# Reshaping a minibinder against TsaE

The target is TsaE from a Thiotrichales bacterium, a protein involved in making the tRNA modification threonylcarbamoyladenosine. The binder is a 63-residue minibinder.

Target sequence, possibly a single domain: MQQLGATLALAIPKDKVTVIFLHGDLGAGKTTLVQGFIKALGYTGNVTSPTYNLVTEYPSLTPAVYHFDLYRLNSPEELEFMGIRDYFVSSSISLLEWPENGRGCLPVADIEITIAIQDISRVVNIKQL

Starting design: QNPPPLIEFSPEGAAEIVKMFAEARRKGIPTLEINVRVGPEYLDNPDHMDPVVEAARAEAAKQ

This is the structural model for those sequences.
């Protein structure tokens, strides 16, 4: 899964893609994909899900990367309070886990990634819009 | 009604993914949809620099 994340970081038009949604159940591989994506852009530290803090920022990368995990979001209005729209700038890429929990307060994604568990493997749908 | 292509994830599959995104960009086609099957060998192996990533880098350099 990390290798797929790295592949996408190399493949996508990073000058045109700002918002990426990641869909899938717990344990599907969303955070692992994000780790590979961020590491392929040159980050050398630990990449963990920001589940409790909603966002982890990687501003030293080019483009800057923001990793959101909305699993524990209580209401979409919390996104307005954190000023989430200020993250969605053309010089950055935001990766959002559990975007369905932010429905009504998120932009349209530039890429949607859906990870389906199939026995011991995964089928990953990747849709650029 | 053509379904999205299914790519088996491998060094060759990674290069094909890079090529497909690059071709869509060159043709001015804003949309692209693919399916990627990721086998168990690629699920839990987080820290290896492997042939898959090197194949993707090589293809990106050609584009």
């Amino acid at each position: 899964m990390q290798q797929l994340g790295a592949t996408l970081a190399l493949a996508i038009p990073k000058d045109k893609v700002t918002v990426i949604f990641l869909h899938g159940d717990l344990g599907a591989g969303k955070t692992t994909l994000v780790q590979g994506f961020i590491k392929a852009l040159g980050y050398t530290g630990n990449v963990t899900s920001p589940t409790y803090n909603l966002v982890t920022e990687y501003p030293s990368l080019t483009p800057a990367v923001y990793h959101f995990d909305l699993y524990r979001l209580n209401s979409p209005e919390e996104l307005e309070f954190m000023g989430i729209r200020d993250y969605f700038v053309s010089s950055s890429i935001s990766l959002l886990e559990w975007p369905e929990n932010g429905r009504g307060c998120l932009p349209v994604a530039d890429i949607e990634i859906t990870i389906a568990i199939q026995d011991i493997s995964r089928v990953v749908n990747i849709k650029q819009l | 009604q053509n379904p999205p292509p299914l790519i088996e994830f491998s060094p060759e599959g990674a290069a094909e993914i890079v090529k497909m995104f690059a071709e869509a960009r060159r043709k001015g086609i804003p949309t692209l949809e693919i399916n990627v099957r990721v086998g168990p060998e690629y699920l839990d192996n987080p820290d290896h620099m492997d042939p898959v990533v090197e194949a993707a880098r090589a293809e990106a350099a050609k584009q």

Nothing here is measured in a lab: every structure is a prediction, and every effect is judged by computation.

The binder lays a strand alongside a target strand, pairing the backbones of its Leu32, Ile34, Val36 and Val38 with target Gln128, Ile126, Val124 and Arg122. Its first helix rests against target Thr7 and Ala11, and its Arg25 forms a salt bridge with target Asp15. Binder loops and the second helix gather around the target's N-terminal end.

Each step makes several replacements in the incumbent, the best design so far, so an outcome belongs to the whole set.

## Step 1: Ala14→Lys, Val18→Ala, Glu33→Tyr

Against the incumbent, this set is predicted to be far worse. In the first helix, Lys14 still meets target Thr7, but Ala18 no longer holds against target Ala11. On the strand, Tyr33 keeps glutamate's contacts with target Asn125 and Lys127. The binder shifts and loses its Arg25 salt bridge, suggesting that the altered helix face fits poorly.

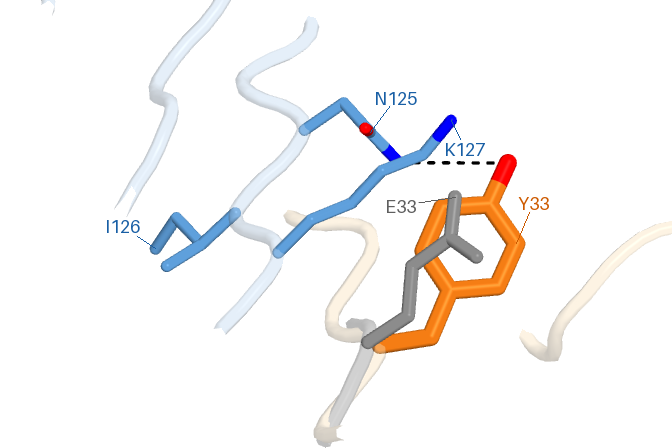
Glu33→Tyr beside target Asn125, Ile126 and Lys127, with the old side chain gray, the new one orange and the target blue. Only one of the repeated predictions is pictured each time, with dashes for its possible hydrogen bonds; the text counts only contacts that most of the models share.

## Step 2: Lys19→Arg, His48→Gly, Arg57→Lys

It would seem that these replacements leave predicted affinity about where it was. Helix position 19 and loop position 48 have no lasting target contact before or after. In the second helix, Lys57 preserves both the positive charge and the contact with target Leu10.

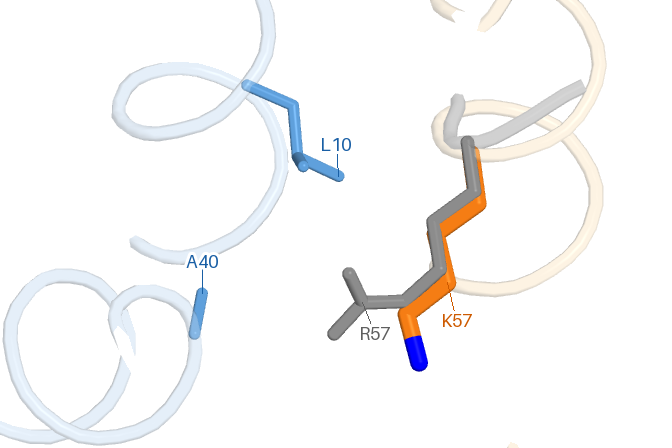
Arg57→Lys with target Leu10 and Ala40.

## Step 3: Arg25→Lys, Asp47→His, Ala60→Glu

After these replacements, computed affinity is about the same. Lys25, also long and positive, keeps the packing against target Pro13 and the salt bridge to target Asp15. Loop position 47 stays unengaged, while Glu60 leans more fully on target Leu10 without evident benefit.

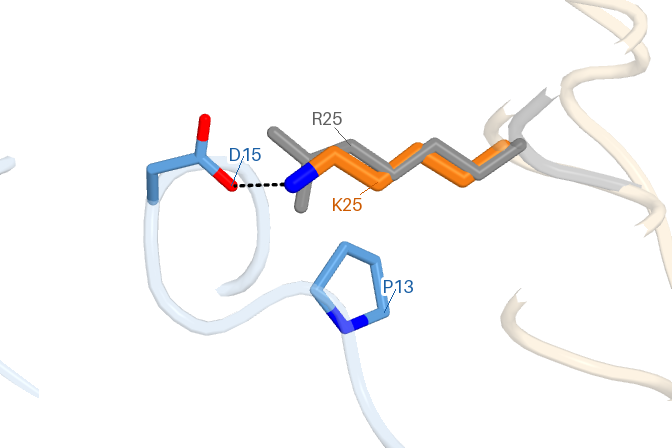
Arg25→Lys with target Pro13 and Asp15.

## Step 4: Phe21→Leu, Arg25→Ile, Asn45→Asp

This variant is modelled as worse than the incumbent. In the first helix, Phe21 spans target Ala11, Ile12 and Gln128, whereas the smaller leucine reaches only Ala11. Uncharged Ile25 cannot pair with target Asp15, and loop residue 45 loses its backbone hydrogen bond to target Gln3. That bond also vanishes harmlessly in step 2, making the helix changes the likelier cause.

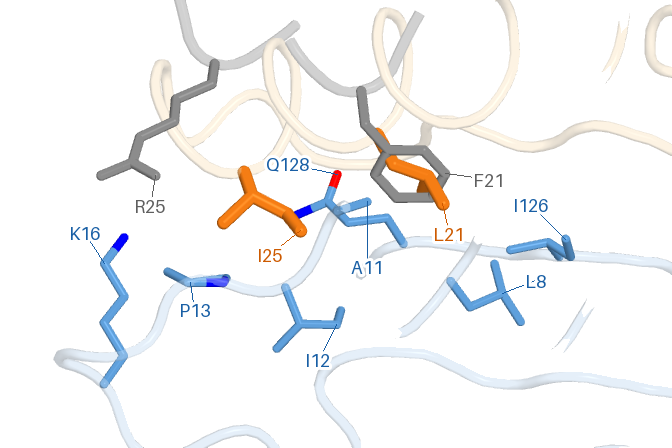
Phe21→Leu and Arg25→Ile with target Ala11, Ile12, Pro13 and Gln128.

## Step 5: Asn35→Phe, Val36→Asn, Pro40→Ser

This set appears to leave predicted affinity far lower. In the incumbent, strand residues Asn35 and Val36 hydrogen-bond to target Asn125 and Val124, and loop residue Pro40 rests on target Ile120. The variant cannot be placed reliably, so its contacts are unknown. Asparagine favors strands less than valine does, which may undermine the pairing.

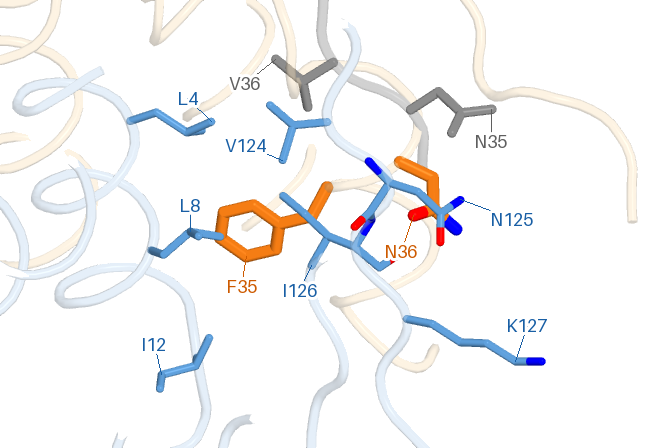
Asn35→Phe and Val36→Asn, overlaid on the incumbent's pose, with target Leu4, Val124, Asn125 and Ile126.

## Step 6: Asn2→Pro, Asp44→Asn, Arg57→Lys

With these replacements, expected affinity is essentially unchanged. Binder position 2 remains out of steady contact, loop residue Asn44 now just grazes target Thr32, and Lys57 again stands in for arginine against target Leu10.

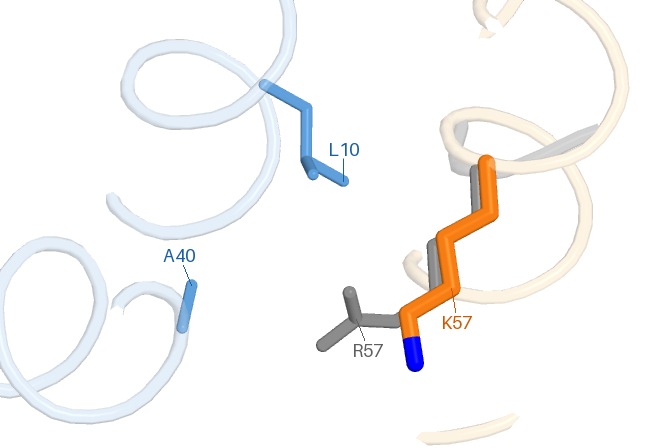
Arg57→Lys beside target Leu10 and Ala40.

## Step 7: Phe21→Arg, Val36→Leu, Gly39→Glu

Compared with the incumbent, the prediction is far worse. Arg21 gives up target Ile12 and Gln128 for Leu129 and brings its positive charge near target Lys16. The binder's Arg25 salt bridge also disappears. Leu36 keeps its strand pairing and adds target Leu4, and loop residue Glu39 hydrogen-bonds to target Ser121. Repulsion and lost aromatic packing plausibly outweigh those gains.

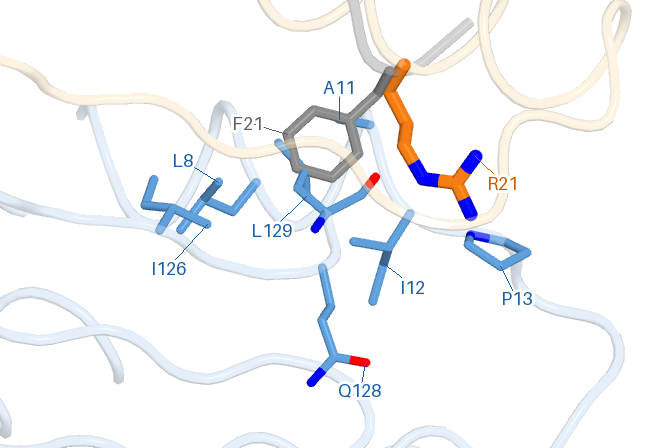
Phe21→Arg with target Ala11, Ile12, Gln128 and Leu129.

## Step 8: Val18→Phe, Leu32→Gly, Arg57→Asn

It would seem that this set lowers modelled affinity. Phe18 spreads from target Ala11 onto Thr7 and Leu10, while the shorter Asn57 lets go of target Leu10. Gly32 still pairs with target Gln128, but glycine's flexibility may loosen that end of the strand.

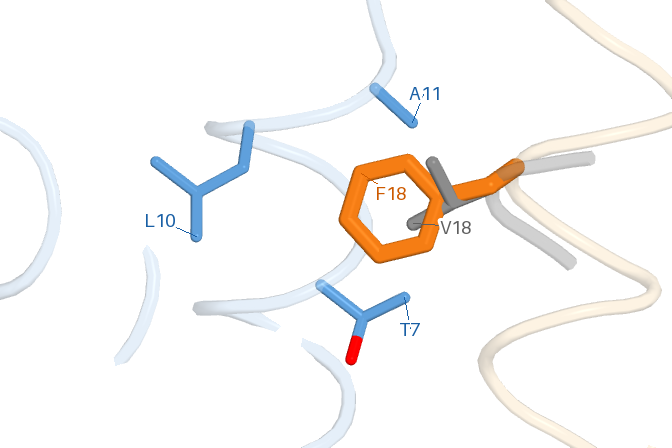
Val18→Phe with target Thr7, Leu10 and Ala11.

## Step 9: Pro46→Leu, Arg57→Lys, Ala60→Leu

After these replacements, predicted affinity is about the same. Loop position 46 trades a glancing contact with target Gln2 for one with Gln3, and Lys57 and Leu60 only brush target Leu10. The new hydrophobic side chains apparently find little to grip.

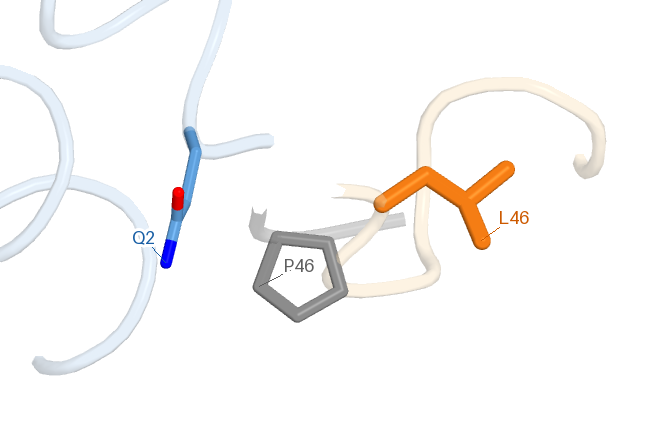
Pro46→Leu with target Gln2.

## Step 10: Phe9→Met, Ala14→His, Arg37→His

Set against the incumbent, this variant is computed to be worse. Loop residue Met9 retains target Gln3 and Leu4, while His14 and strand residue His37 add hydrogen bonds to target Thr7 and Ser121, respectively. However, the second helix loses its packing on target Thr7 and Leu10. Extra bulk at position 14 may nudge it away.

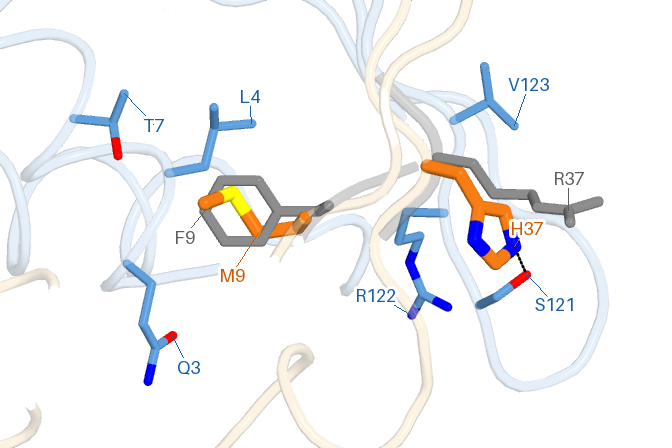
Phe9→Met and Arg37→His with target Gln3, Leu4, Ser121 and Arg122.

## Step 11: Phe9→His, Arg37→Val, Asp47→Met

These replacements appear to leave expected affinity lower. His9 keeps target Gln3 and Leu4, Val37 remains peripheral, and loop residue Met47 gains a patch including target Gln2, Ala6 and Lys39. The contacts do not explain the decline, although polar histidine may suit target Leu4 less than phenylalanine does.

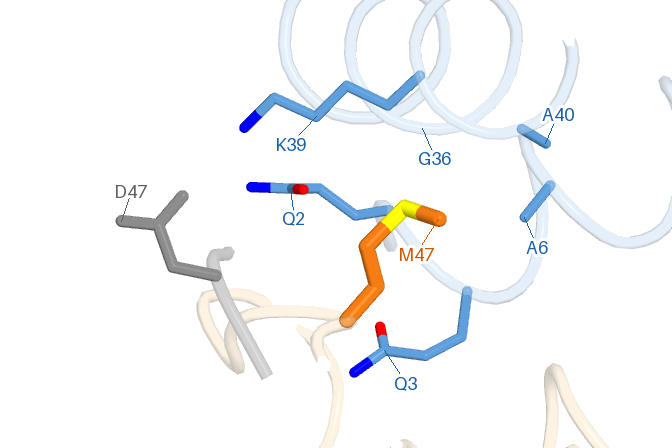
Asp47→Met, with the old binder overlaid on the new pose, near target Gln2, Ala6, Gly36, Lys39 and Ala40.

## Step 12: Ala14→Leu, Pro46→Glu, Val52→Arg

After this set, computed affinity is far lower. In the second helix, Val52 sits on target Gln3, whereas Arg52 forms salt bridges with target Asp69 and Glu97. Leu14 keeps target Thr7, but binder Ala56 loses it, and Glu46 merely skims target Thr32. The larger side chains at 14 and 52 may disrupt a close fit that new salt bridges cannot replace.

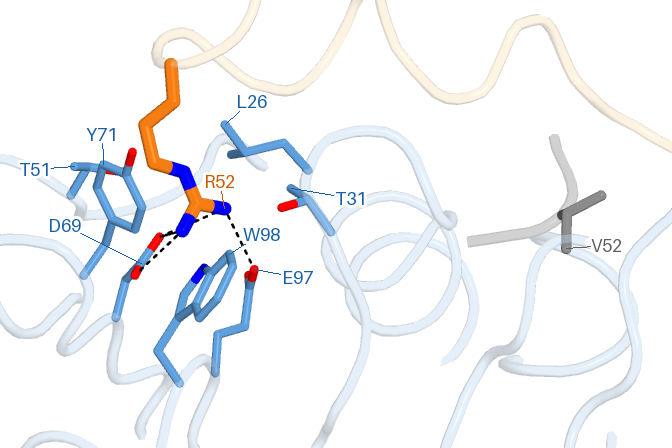
Val52→Arg, with the old binder overlaid on the new pose, near target Asp69, Tyr71, Glu97 and Trp98.

## Step 13: Val36→Thr, Tyr42→Phe, Val53→Thr

Relative to the incumbent, the prediction is worse. Thr36 retains its strand pairing but brings a polar side chain against target Leu4, a possible mismatch, and binder Ile34 loses its packing on target Ile126. Loop residue Phe42 keeps the backbone bond to target Met1 but leaves target Gln3. Helix position 53 stays marginal.

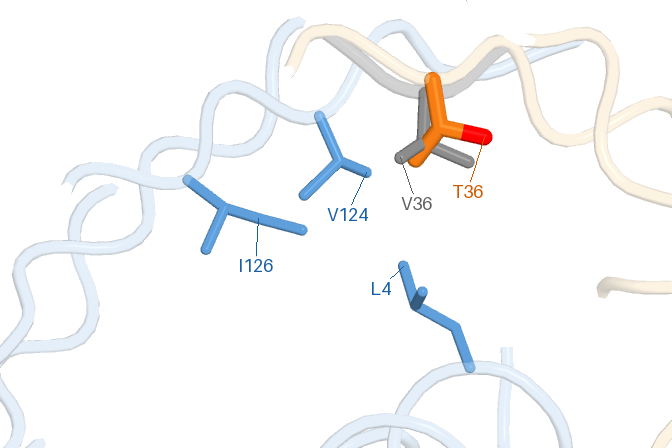
Val36→Thr with target Leu4, Val124 and Ile126.

## Step 14: Ile34→Leu, Val38→Tyr, Val52→Gln

It would seem that these replacements leave predicted affinity far lower. Leu34 preserves the contacts with target Ile126. Tyr38 reaches from the strand to target Met1 and Leu4, hydrogen-bonding to the Met1 backbone, while binder Tyr42 loses its own bond there. Gln52 drops target Gln3. The new ring may be displacing the neighboring loop.

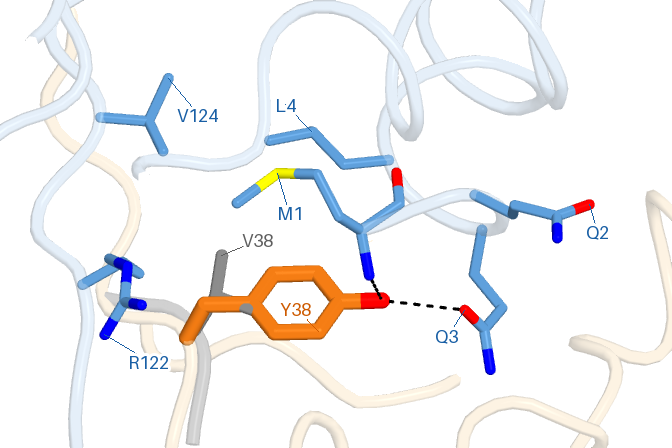
Val38→Tyr with target Met1, Leu4, Arg122 and Val124.

## Step 15: Arg25→Lys, Ile34→Pro, Arg57→Phe

After these replacements, modelled affinity is far lower. No dependable arrangement of the complex emerges, so only chemistry can guide us. Lys25 is tolerated in step 3, and proline is the natural suspect: it lacks a backbone amide hydrogen and distorts strands, just where Ile34 pairs with target Ile126.

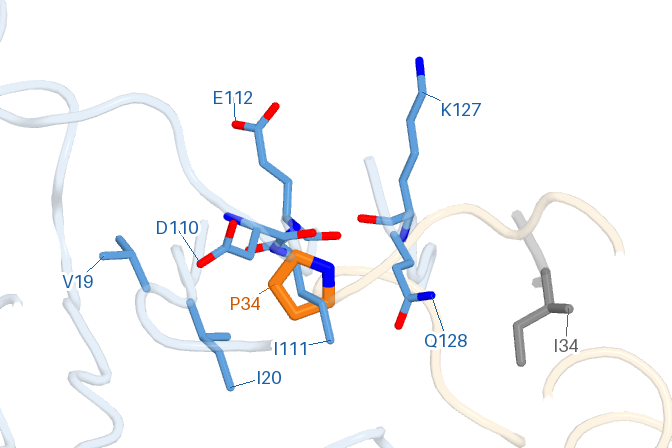
Ile34→Pro, overlaid on the incumbent's pose, with target Ile111, Lys127 and Gln128.

## Step 16: Ala14→His, Leu43→Trp, Arg57→Phe

Against the incumbent, this set is predicted to be worse. His14 again hydrogen-bonds to target Thr7. Loop residue Trp43 keeps target Arg122 and adds target Met1 and a bond to the Ile120 backbone, while Phe57 moves from target Leu10 to Ala6 and Ala40. Meanwhile, binder Val18 and Phe21 lose target Ala11 and Gln128, respectively, consistent with crowding at position 14.

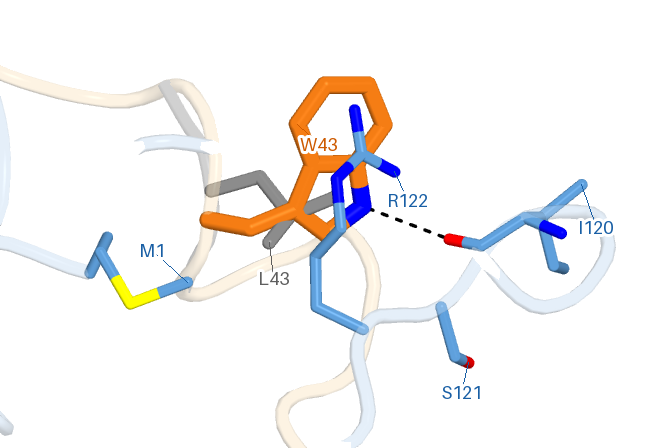
Leu43→Trp with target Met1, Ile120, Ser121 and Arg122.

## Step 17: Asn2→Pro, Ala24→Lys, Ala60→Leu

This set appears to leave predicted affinity higher. From the first helix, Lys24 reaches target Gln128, which the short alanine does not. Pro2 stays unengaged, and Leu60 only grazes target Leu10. Elsewhere, binder Leu43 gains a backbone bond to target Met1, while binder Pro30 loses its bond to target Gln128.

Pro2 and Leu60 both appear in earlier neutral steps, so Lys24 is the likeliest contributor, though it is never tested alone. All three carry forward in the new incumbent.

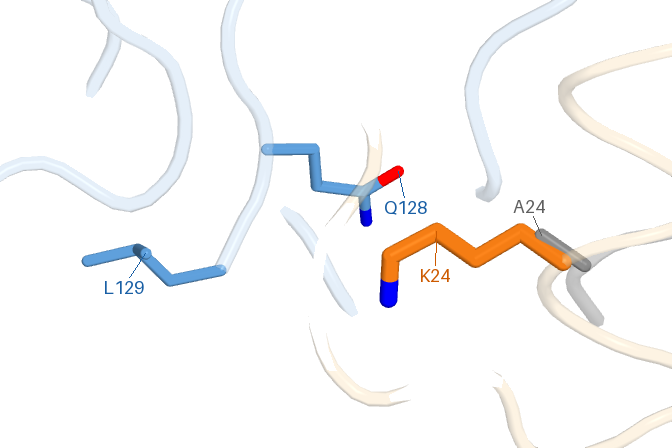
Ala24→Lys with target Gln128 and Leu129.

## Step 18: Thr31→Ser, Asn35→Glu, Pro46→Leu

After these replacements, computed affinity is higher than the new incumbent's. Loop position 31 moves from target Lys127 to Leu129. On the strand, Glu35 keeps target Val123 and exchanges a hydrogen bond to target Asn125 for packing. Leu46 settles on target Gln2, and binder Asn45 and Asp47 gain hydrogen bonds to target Gln3.

A better-seated loop may explain the gain, but Leu46 also appears in neutral step 9, so any benefit probably depends on context. All three replacements are kept.

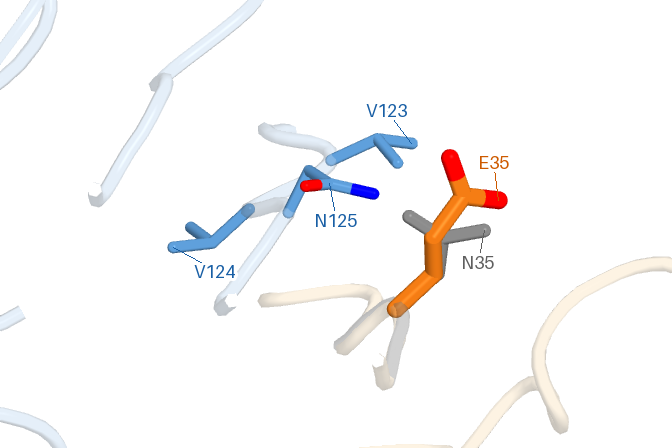
Asn35→Glu with target Val123, Val124 and Asn125.

## The resulting design

The step 18 design is the overall best, predicted to be far better than the start. It carries Asn2→Pro, Ala24→Lys, Thr31→Ser, Asn35→Glu, Pro46→Leu and Ala60→Leu.

Final sequence: QPPPPLIEFSPEGAAEIVKMFAEKRRKGIPSLEIEVRVGPEYLDNLDHMDPVVEAARAELAKQ

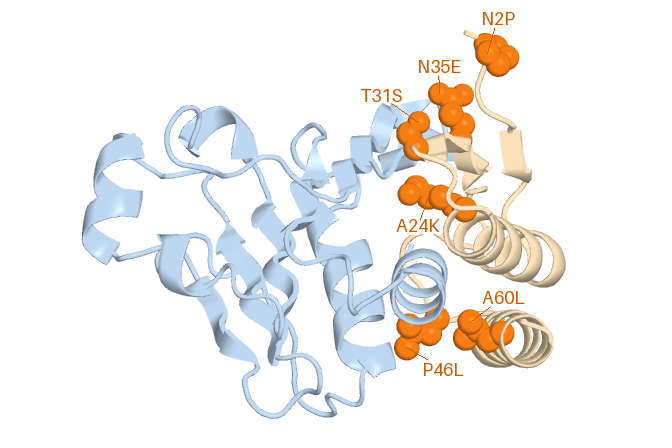
The final complex, with the target pale blue, the binder pale orange and side chains that differ from the start as orange spheres.

## What this target wants from a binder

With the caveat that no replacement is tested alone, the predictions favor an intact binder strand from Leu32 to Val38, paired with target residues 122 to 128. Hydrophobic, beta-branched side chains suit binder positions 34, 36 and 38.

On the first helix, they favor a small Ala14, a modest Val18, an aromatic Phe21 and a positive residue at 25 facing target Asp15. Around the target's N-terminus, they favor keeping binder Phe9, Tyr42 and Val52. Lys24, Ser31, Glu35 and Leu46 accompany the predicted gains, and position 57 accepts arginine or lysine.

They argue against proline or glycine in the paired strand, polar residues at 36, bulk at 14 or 38, positive charge at 21 and long polar side chains at 52. New contacts tend not to pay when they cost the existing fit against the target's helix and strand.